Tuning a nanobody against the flagellar chaperone FliS

The target is the flagellar export chaperone FliS from Desulfuribacillus alkaliarsenatis: MKPEEITLLLYQALTKNIEDSIQAIKRKDFGKANQKLQRSNEIVERLGVGINYEAGVIADQLHVLYNYMSDKLFQANVRKDIETCEEVLKITNRIADGWIQSMASHKSGSKLNQAIKKKSSYEEQLDFNMENDKAGYKKSI

The starting binder is a 115-residue nanobody: QVQLVESGGALVQPGGSLRLSCAASGFSFKVAIYRWYRQAPGKEREWVAGMITFIGLISYEDSVKGRFTISRDDARNTVYLQMNSLKPEDTAVYYCNVYDNGNYWGQGTQVTVSS

Modelled complex:
């Protein structure tokens, strides 16, 4: 299995475990919620180990973001807080979307193309995309 | 050292507008996760707005949606909170927060909404 396919499977597993934890919290199954949130943190740790340090600023950005997600998952587990789980889920989905678009761009003949389009109402460019573009990645999105 | 300096807090009338600024230094502005919190007298500090610039994610607490806007100026390493249609319940000390492998806080700026 290619490294990029493994990463996408990790995002899918992370999404599933967070969703399962939300459902467990709603039905007050706190043992299951604990299990799913602990598993979610293990997946985030594995994503962190897989960071490509050659990326420079990208690696730093991913490191900070994964640590943020890990801290939030720990907080969500301690408090059994659905809102915090949902925050991490939004972040995960946004990263996964960017990863899928990058793979699609590569498959369509783009060189080193990493394009993450903002989906929020705020039009500010992602630092990740801006830094990759300046480091030799395509600027257009 | 990460340093955050809030400014722009003032006394304003209900319905008025105010722009808070958070000047940031000592970290990579490109990586940062920015949040605004507020604390009213006798209450716990509560989250108001957040921005994760790396993935372009912006979110707001329900009571401020449509009235408050978080934004960033890369050239000045500054994060803003534009507050419109201010209400007396918005009265609080407003804190800038940056997450960069740990939480960093400013000293706060007082916003008072009163007739």
């Amino acid at each position: 299995m290619k490294p990029e396919e493994i990463t996408l499977l990790l995002y899918q597993a992370l999404t599933k475990n967070i969703e399962d934890s939300i459902q467990a919290i709603k039905r007050k199954d706190f043992g299951k919620a604990n299990q799913k949130l602990q598993r979610s943190n293990e997946i985030v740790e594995r994503l962190g180990v897989g960071i490509n340090y050659e990326a420079g600023v990208i690696a730093d950005q991913l490191h900070v973001l994964y640590n943020y997600m890990s801290d939030k998952l720990f907080q969500a587990n301690v408090r059994k807080d659905i809102e915090t789980c949902e925050e991490v889920l939004k972040i995960t989905n946004r990263i996964a979307d960017g990863w899928i678009q990058s793979m699609a761009s590569h498959k369509s003949g783009s060189k080193l193309n990493q394009a993450i389009k903002k989906k929020s109402s705020y039009e500010e460019q992602l630092d990740f995309n801006m830094e990759n573009d300046k480091a030799g990645y395509k600027k257009s999105i | 050292q990460v340093q955050l300096v809030e400014s722009g807090g003032a006394l304003v009338q209900p319905g008025g507008s105010l722009r808070l600024s958070c000047a940031a230094s000592g970290f990579s502005f490109k990586v940062a996760i920015y949040r605004w919190y507020r604390q009213a007298p006798g209450k716990e500090r509560e989250w108001v707005a957040g921005m994760i610039t790396f993935i372009g994610l912006i979110s707001y607490e329900d009571s401020v949606k449509g009235r408050f806007t978080i934004s960033r100026d890369d050239a000045r390493n500054t994060v803003y909170l534009q507050m419109n249609s201010l209400k007396p319940e918005d009265t609080a000390v407003y804190y800038c927060n940056v997450y960069d492998n740990g939480n960093y806080w400013g000293q706060g700026t007082q916003v008072t909404v009163s007739s």

The site is helical. It combines the target's nonpolar I58, L62, V64, L65 and I91 and aromatic Y68 with polar or charged residues such as D60, Q61, N67, D71, K72, K90 and R94. At the start, the nanobody's CDR1 loop lies against Q61, V64 and Y68, its CDR2 spans Q61 to R94, and its CDR3 reaches V64, N67, Y68 and D71. Numbering runs sequentially along each chain, without an antibody scheme.

Every structure here is a model, and every effect on binding is predicted from those models rather than measured. Each round mutates the best design so far, called the parent. Mutations always refer to the binder.

1. Does D100→W, in CDR3, leave binding intact? Result: Yes, and predicted binding improves greatly. Both side chains only graze the target's V64, but the binder shifts: its I33 now packs against V64 and its F54 against the target's I58, while its N101 loses a hydrogen bond to the target's N67. The benefit may come from this reseating more than from the tryptophan's own contacts. This design becomes the parent.

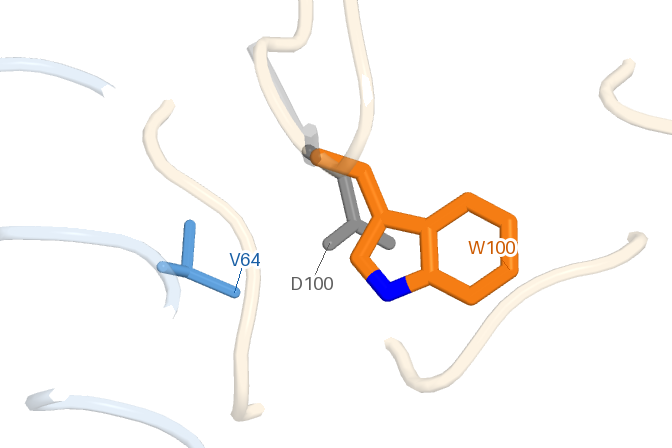
D100→W beside target V64, with the old side chain in gray, the new one in orange and target residues in blue. In every panel, a dashed line is a polar contact in that particular model; only those that persist from model to model count as bonds in the text.

2. Imagine a binder that differs from the parent only by V31→P and I33→V in CDR1, F54→L in CDR2 and W100→D in CDR3. How would its affinity compare? Result: Predicted affinity is lower. Proline gives up valine's contacts with the target's D60, Q61 and V64, and V33 keeps target Y68 but loses V64 and L65. L54 holds phenylalanine's partners and adds target L112. Thinner CDR1 packing or the reversal of round 1 could be responsible, and the parent stays.

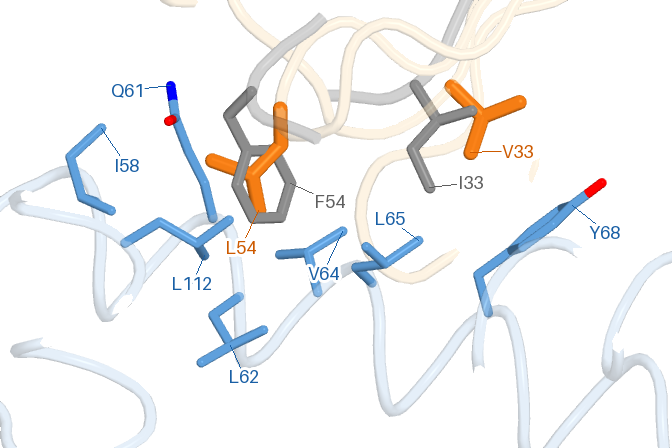
F54→L and I33→V among target I58, Q61, L62, V64, L65, Y68 and L112.

3. If we introduce F29→S in CDR1, should we expect the binder to improve? Result: No, expect a decline. Neither residue makes steady contact with the target, yet the pose moves. Binder I33 loses target L65, binder F54 loses target I58, and binder R35 loses its hydrogen bond to target Y68. The phenylalanine may support the loop's shape in this parent, which we keep.

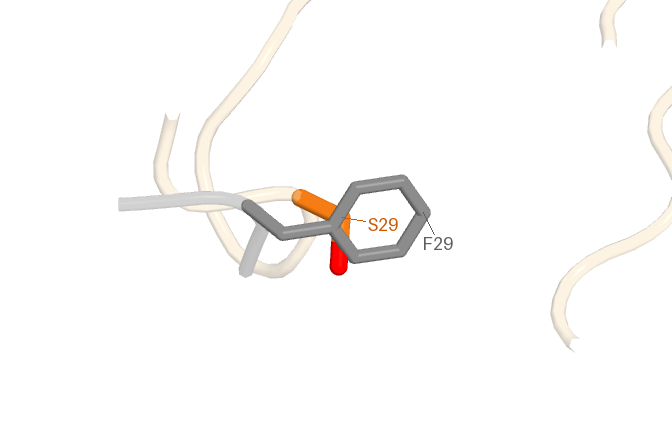
F29→S, with no target residue near enough to be drawn.

4. If we make I33→E and F54→S, do we lose affinity? Result: Yes, predicted affinity falls sharply. No reliable bound arrangement emerges, so we can reason only from the parent. There, I33 packs against the target's V64, L65 and Y68, and F54 against its I58, Q61, L62 and L65. A charge and a small hydroxyl probably make poor cover for this largely nonpolar surface.

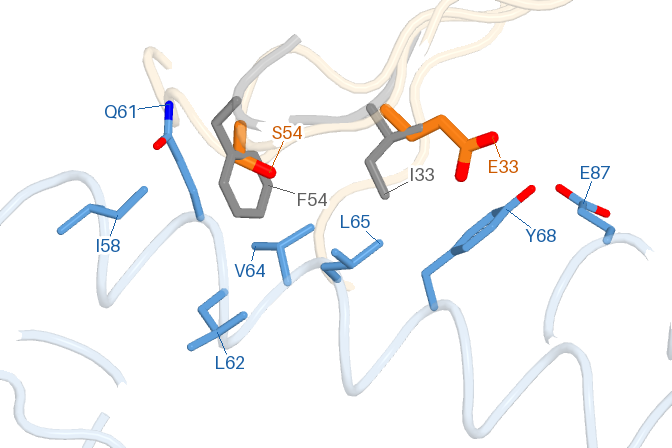
F54→S and I33→E, overlaid on the parent's pose near target I58, Q61, L62, V64, L65 and Y68.

5. How do I52→T and L57→V, both in CDR2, look for binding? Result: Poor; predicted binding deteriorates badly, and the binder's placement is uncertain. In the parent, I52 rests on the target's L65 and I91, and L57 on its K90 and I91. Both replacements are smaller, and threonine is also polar, so together they may leave I91 poorly covered.

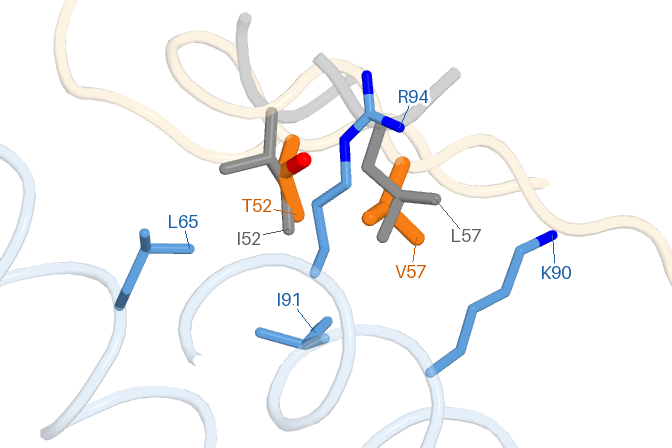
L57→V and I52→T near target L65, K90, I91 and R94.

6. Do I52→M and F54→N leave binding intact? Result: No, they are predicted to impair it severely, with no dependable model of the complex. Methionine stays nonpolar but is more flexible than the isoleucine that fits against target L65 and I91. Asparagine puts a polar amide where a ring met target I58, L62 and L65. The amide seems the likelier problem, though the pair is not separated.

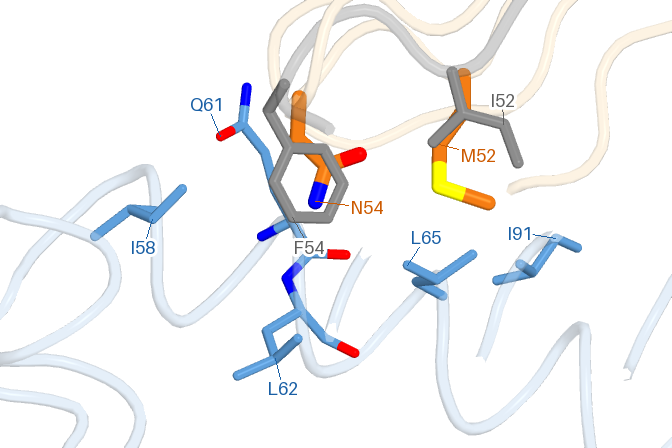
F54→N and I52→M, overlaid on the parent's pose near target I58, Q61, L62, L65 and I91.

7. Imagine the parent with only I33→V. How would its affinity compare? Result: Predicted affinity is much lower, and no convincing pose is found. Valine is just one carbon smaller, but that reach may be needed to span the target's V64, L65 and Y68; in round 2, V33 touched only Y68. The contacts do not explain why that round, with more mutations, suffered less.

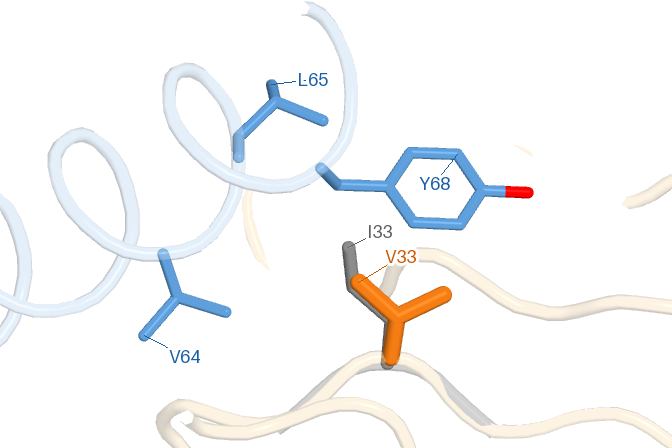
I33→V, overlaid on the parent's pose beside target V64, L65 and Y68.

8. If we introduce F54→I and L57→I, should we expect improvement? Result: No, expect a steep decline. The binder shifts, and I54 retains only the target's Q61, losing I58, L62 and L65. The binder's I57 keeps target I91 and trades K90 for R94. Both new residues are nonpolar, so shape is the likely issue: isoleucine branches close to the backbone and may not reach where the ring did.

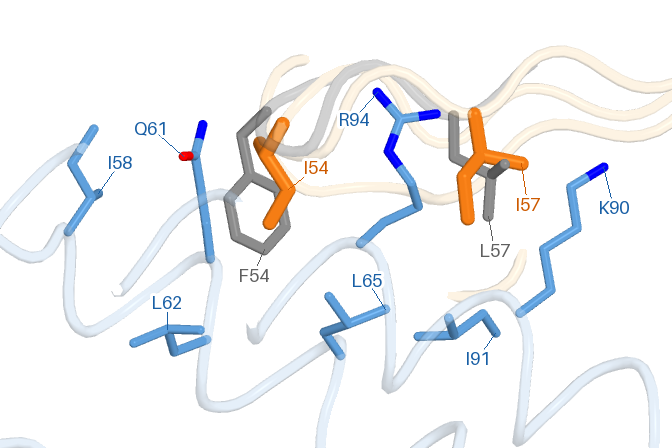
F54→I and L57→I among target I58, Q61, L62, L65, K90, I91 and R94.

9. If we make I33→V, I55→T, L57→Q and Y99→F, do we lose affinity? Result: Yes, the predicted loss is large, and the complex cannot be modelled with confidence. Phenylalanine lacks the hydroxyl with which the binder's Y99, in CDR3, can hydrogen-bond to target D71. Threonine and glutamine add polarity where CDR2 packed against target L65, K90, I91 and R94. Since I33→V is very damaging alone, we cannot tell what the others cost.

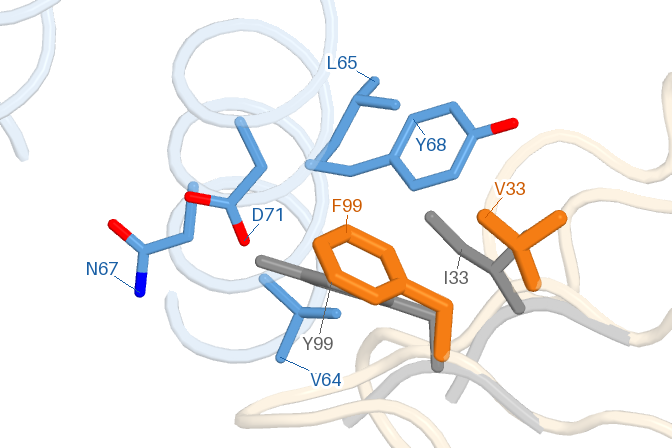
Y99→F and I33→V, overlaid on the parent's pose near target V64, L65, N67, Y68 and D71.

10. How does F54→H look for binding? Result: Very poor in the prediction, which settles on no reliable pose. Histidine keeps a flat ring but brings polar nitrogens to the patch formed by the target's I58, L62 and L65. This single mutation suggests that a ring is not enough and that the position needs a nonpolar side chain.

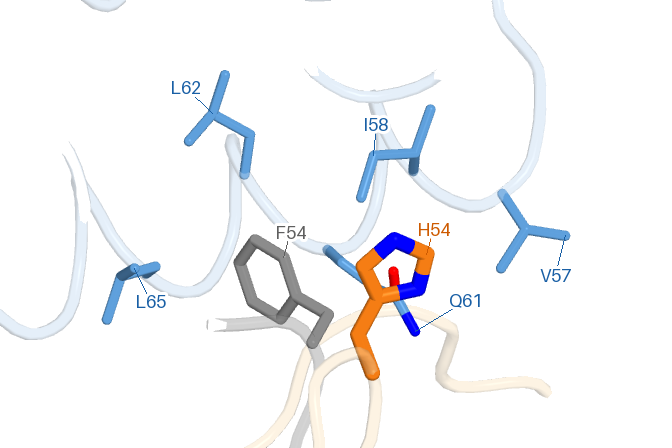
F54→H, overlaid on the parent's pose near target V57, I58, Q61, L62 and L65.

11. Do R35→L in CDR1 and I55→E in CDR2 leave binding intact? Result: No, predicted binding is far weaker, with no trustworthy placement. Leucine removes a positive charge near the target's K72, but also forfeits arginine's hydrogen bond to target Y68. Glutamate might seem to suit the target's R94, yet the parent's I55 bonds to that residue through backbone and also packs against target L65, where a charge is probably unwelcome.

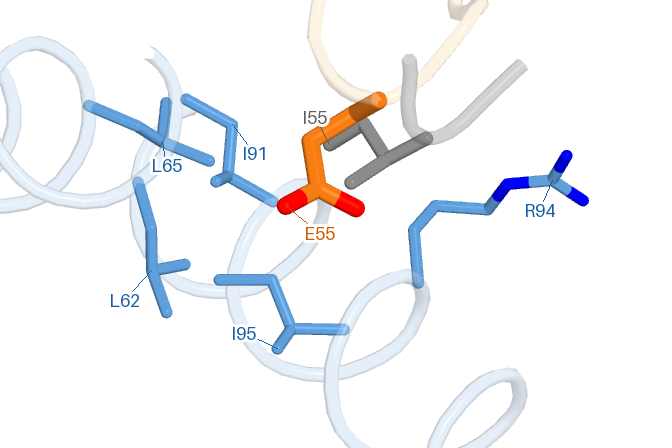
I55→E, overlaid on the parent's pose near target L62, L65, I91, R94 and I95.

12. Imagine the parent with only R35→K and F54→L. How would its affinity compare? Result: Predicted affinity is higher. Lysine preserves the hydrogen bond to target Y68, though it packs less and still sits near the like-charged K72. L54 keeps target Q61 and L62 and exchanges I58 and L65 for L112, while binder L57 loses target I91. These contacts do not clearly explain the gain, and neither mutation can claim it alone. Both enter the new parent.

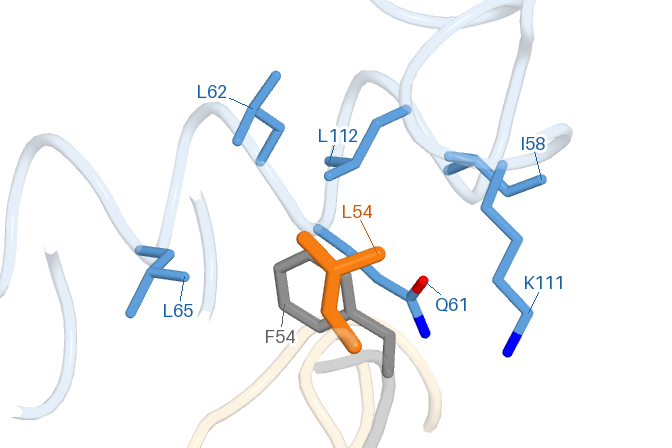
F54→L among target I58, Q61, L62, L65, K111 and L112.

13. If we introduce V31→T, I55→Y, G56→L and L57→Y, should we expect improvement? Result: No, expect a large decline, with the binding mode left unresolved. In the parent, I55 packs against target L65, I91, R94 and I95, both I55 and G56 make backbone hydrogen bonds to R94, and L57 only brushes the surface. Three bulkier neighbours may crowd this turn. Threonine also adds polarity where V31 met target D60, Q61 and V64.

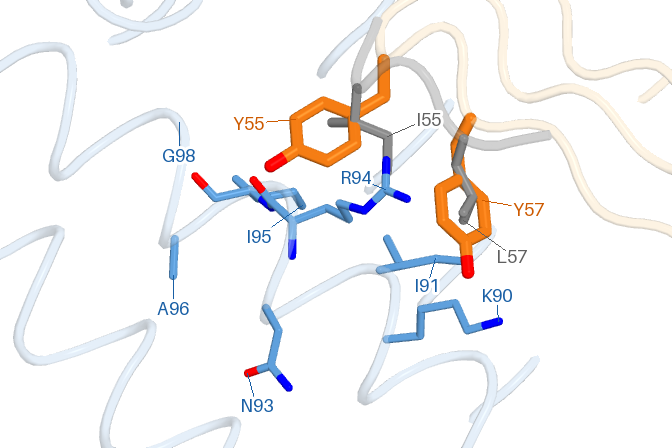
I55→Y and L57→Y, overlaid on the parent's pose near target K90, I91, R94 and I95.

14. If we make F29→S, V31→P and A32→S in CDR1, with S59→E in CDR2, do we lose affinity? Result: No, we are predicted to gain it. S29 hydrogen-bonds to target D60 and S32 packs against target Q61, which P31 only grazes. E59 forms a salt bridge with target K90, where serine had no steady contact. Binder L54 regains target I58 and L65, and W100 reaches D60, although I33 loses V64 and I55 loses I95. S29 and P31 both appeared in weaker designs earlier, so their value probably depends on context. All four mutations are carried forward.

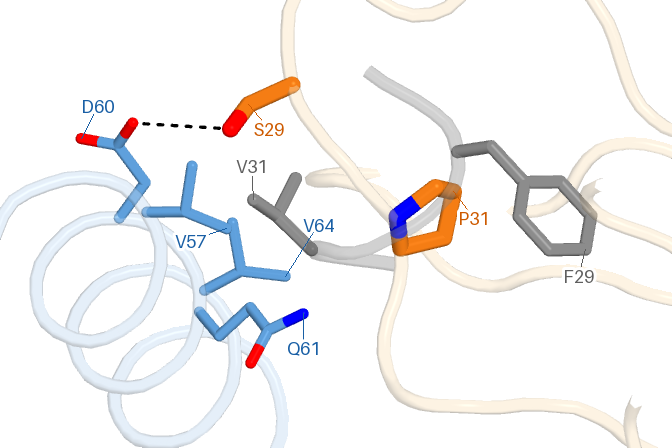
V31→P and F29→S near target V57, D60, Q61 and V64.

15. How does G56→N, in CDR2, look for binding? Result: Unremarkable, with predicted binding about the same. Asparagine keeps glycine's backbone hydrogen bond to the target's R94 and adds no contact, so glycine does not appear essential here. The parent is retained.

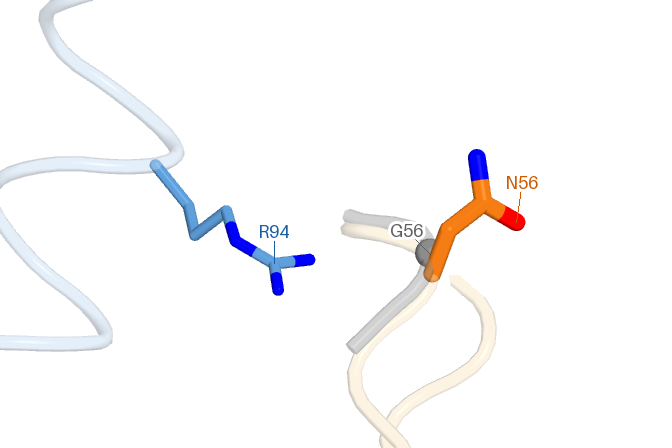
G56→N beside target R94.

16. Does K30→R, in CDR1, leave binding intact? Result: Yes, predicted binding is essentially untouched. Either residue hydrogen-bonds to the target's Q61 through the backbone, which plausibly makes one long positive side chain as good as the other. The parent keeps its lysine.

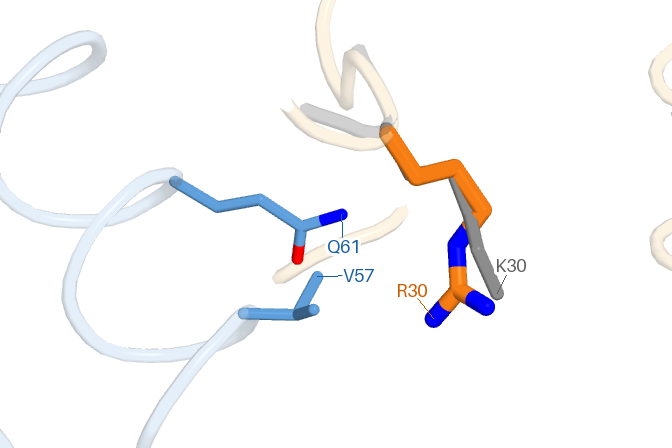
K30→R near target V57 and Q61.

17. Imagine the parent with only P31→F. How would its affinity compare? Result: Predicted affinity is lower. Proline's light touch on target Q61 disappears and the ring finds no steady partner. The binder's S29 and W100 also both lose target D60. Proline may help by holding CDR1 in a shape that presents the serine, and it stays.

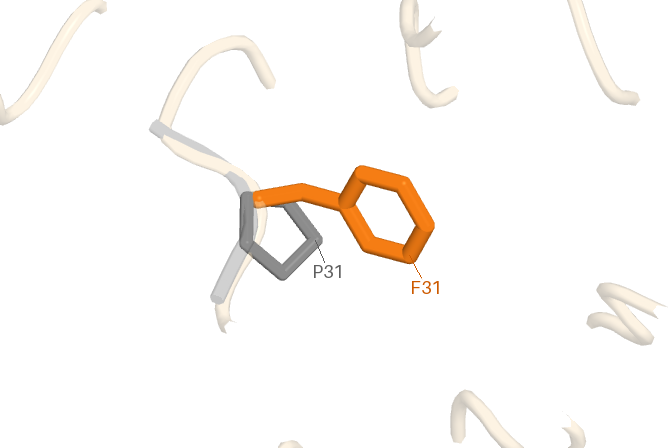
P31→F, with no target residue close enough to be shown.

18. If we introduce L54→N and Y99→E, should we expect improvement? Result: No, expect a severe decline, without a credible bound pose. Asparagine replaces a leucine nestled among target I58, Q61, L62, L65 and L112. Glutamate removes the ring that packed against target V64, N67 and Y68, and puts a negative charge near D71, previously a hydrogen-bond partner. Either mutation could account for the loss.

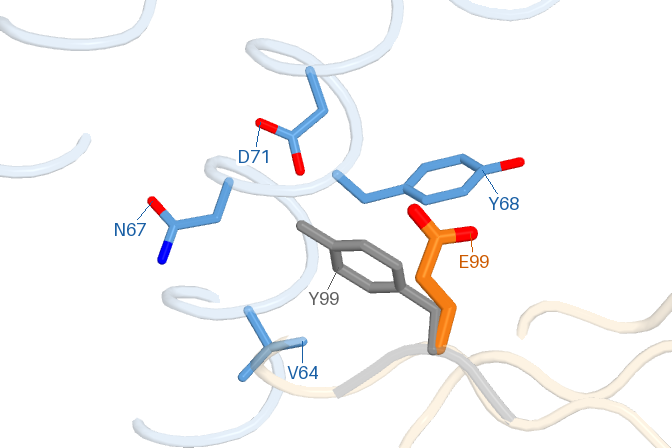
Y99→E, overlaid on the parent's pose near target V64, N67, Y68 and D71.

The best design overall comes from round 14. It carries F29→S, V31→P, A32→S, R35→K, F54→L, S59→E and D100→W, has a confidently modelled interface, and is predicted to bind far better than the starting nanobody.

Its sequence is: QVQLVESGGALVQPGGSLRLSCAASGFSSKPSIYKWYRQAPGKEREWVAGMITLIGLIEYEDSVKGRFTISRDDARNTVYLQMNSLKPEDTAVYYCNVYWNGNYWGQGTQVTVSS

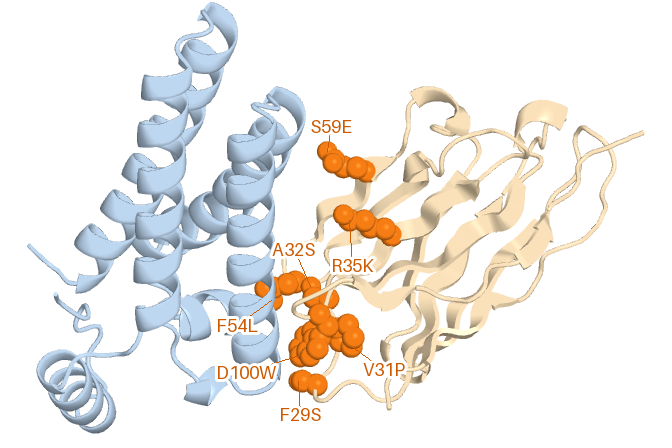
The whole final complex, with the target in pale blue, the binder in pale orange and side chains that differ from the start as orange spheres.

What does this target want from a binder? The predictions favor a closely fitted nonpolar core around the target's L65: isoleucine at binder positions 33, 52 and 55, and leucine or phenylalanine at 54. Beside that core, they favor W100 and retain Y99 against target V64, N67, Y68 and D71. The evidence is most direct for positions 33, 54 and 100, each of which was mutated alone.

Around the edge, the predictions favor polar partners in combination: binder S29, supported by P31, for target D60; K35 for target Y68; and E59 for target K90. Binder positions 30 and 56 bond through the backbone and tolerate arginine and asparagine respectively. The models argue against shortening I33, placing polar or charged groups in the core, replacing P31 with a bulky ring, and crowding positions 55 to 57 with large side chains.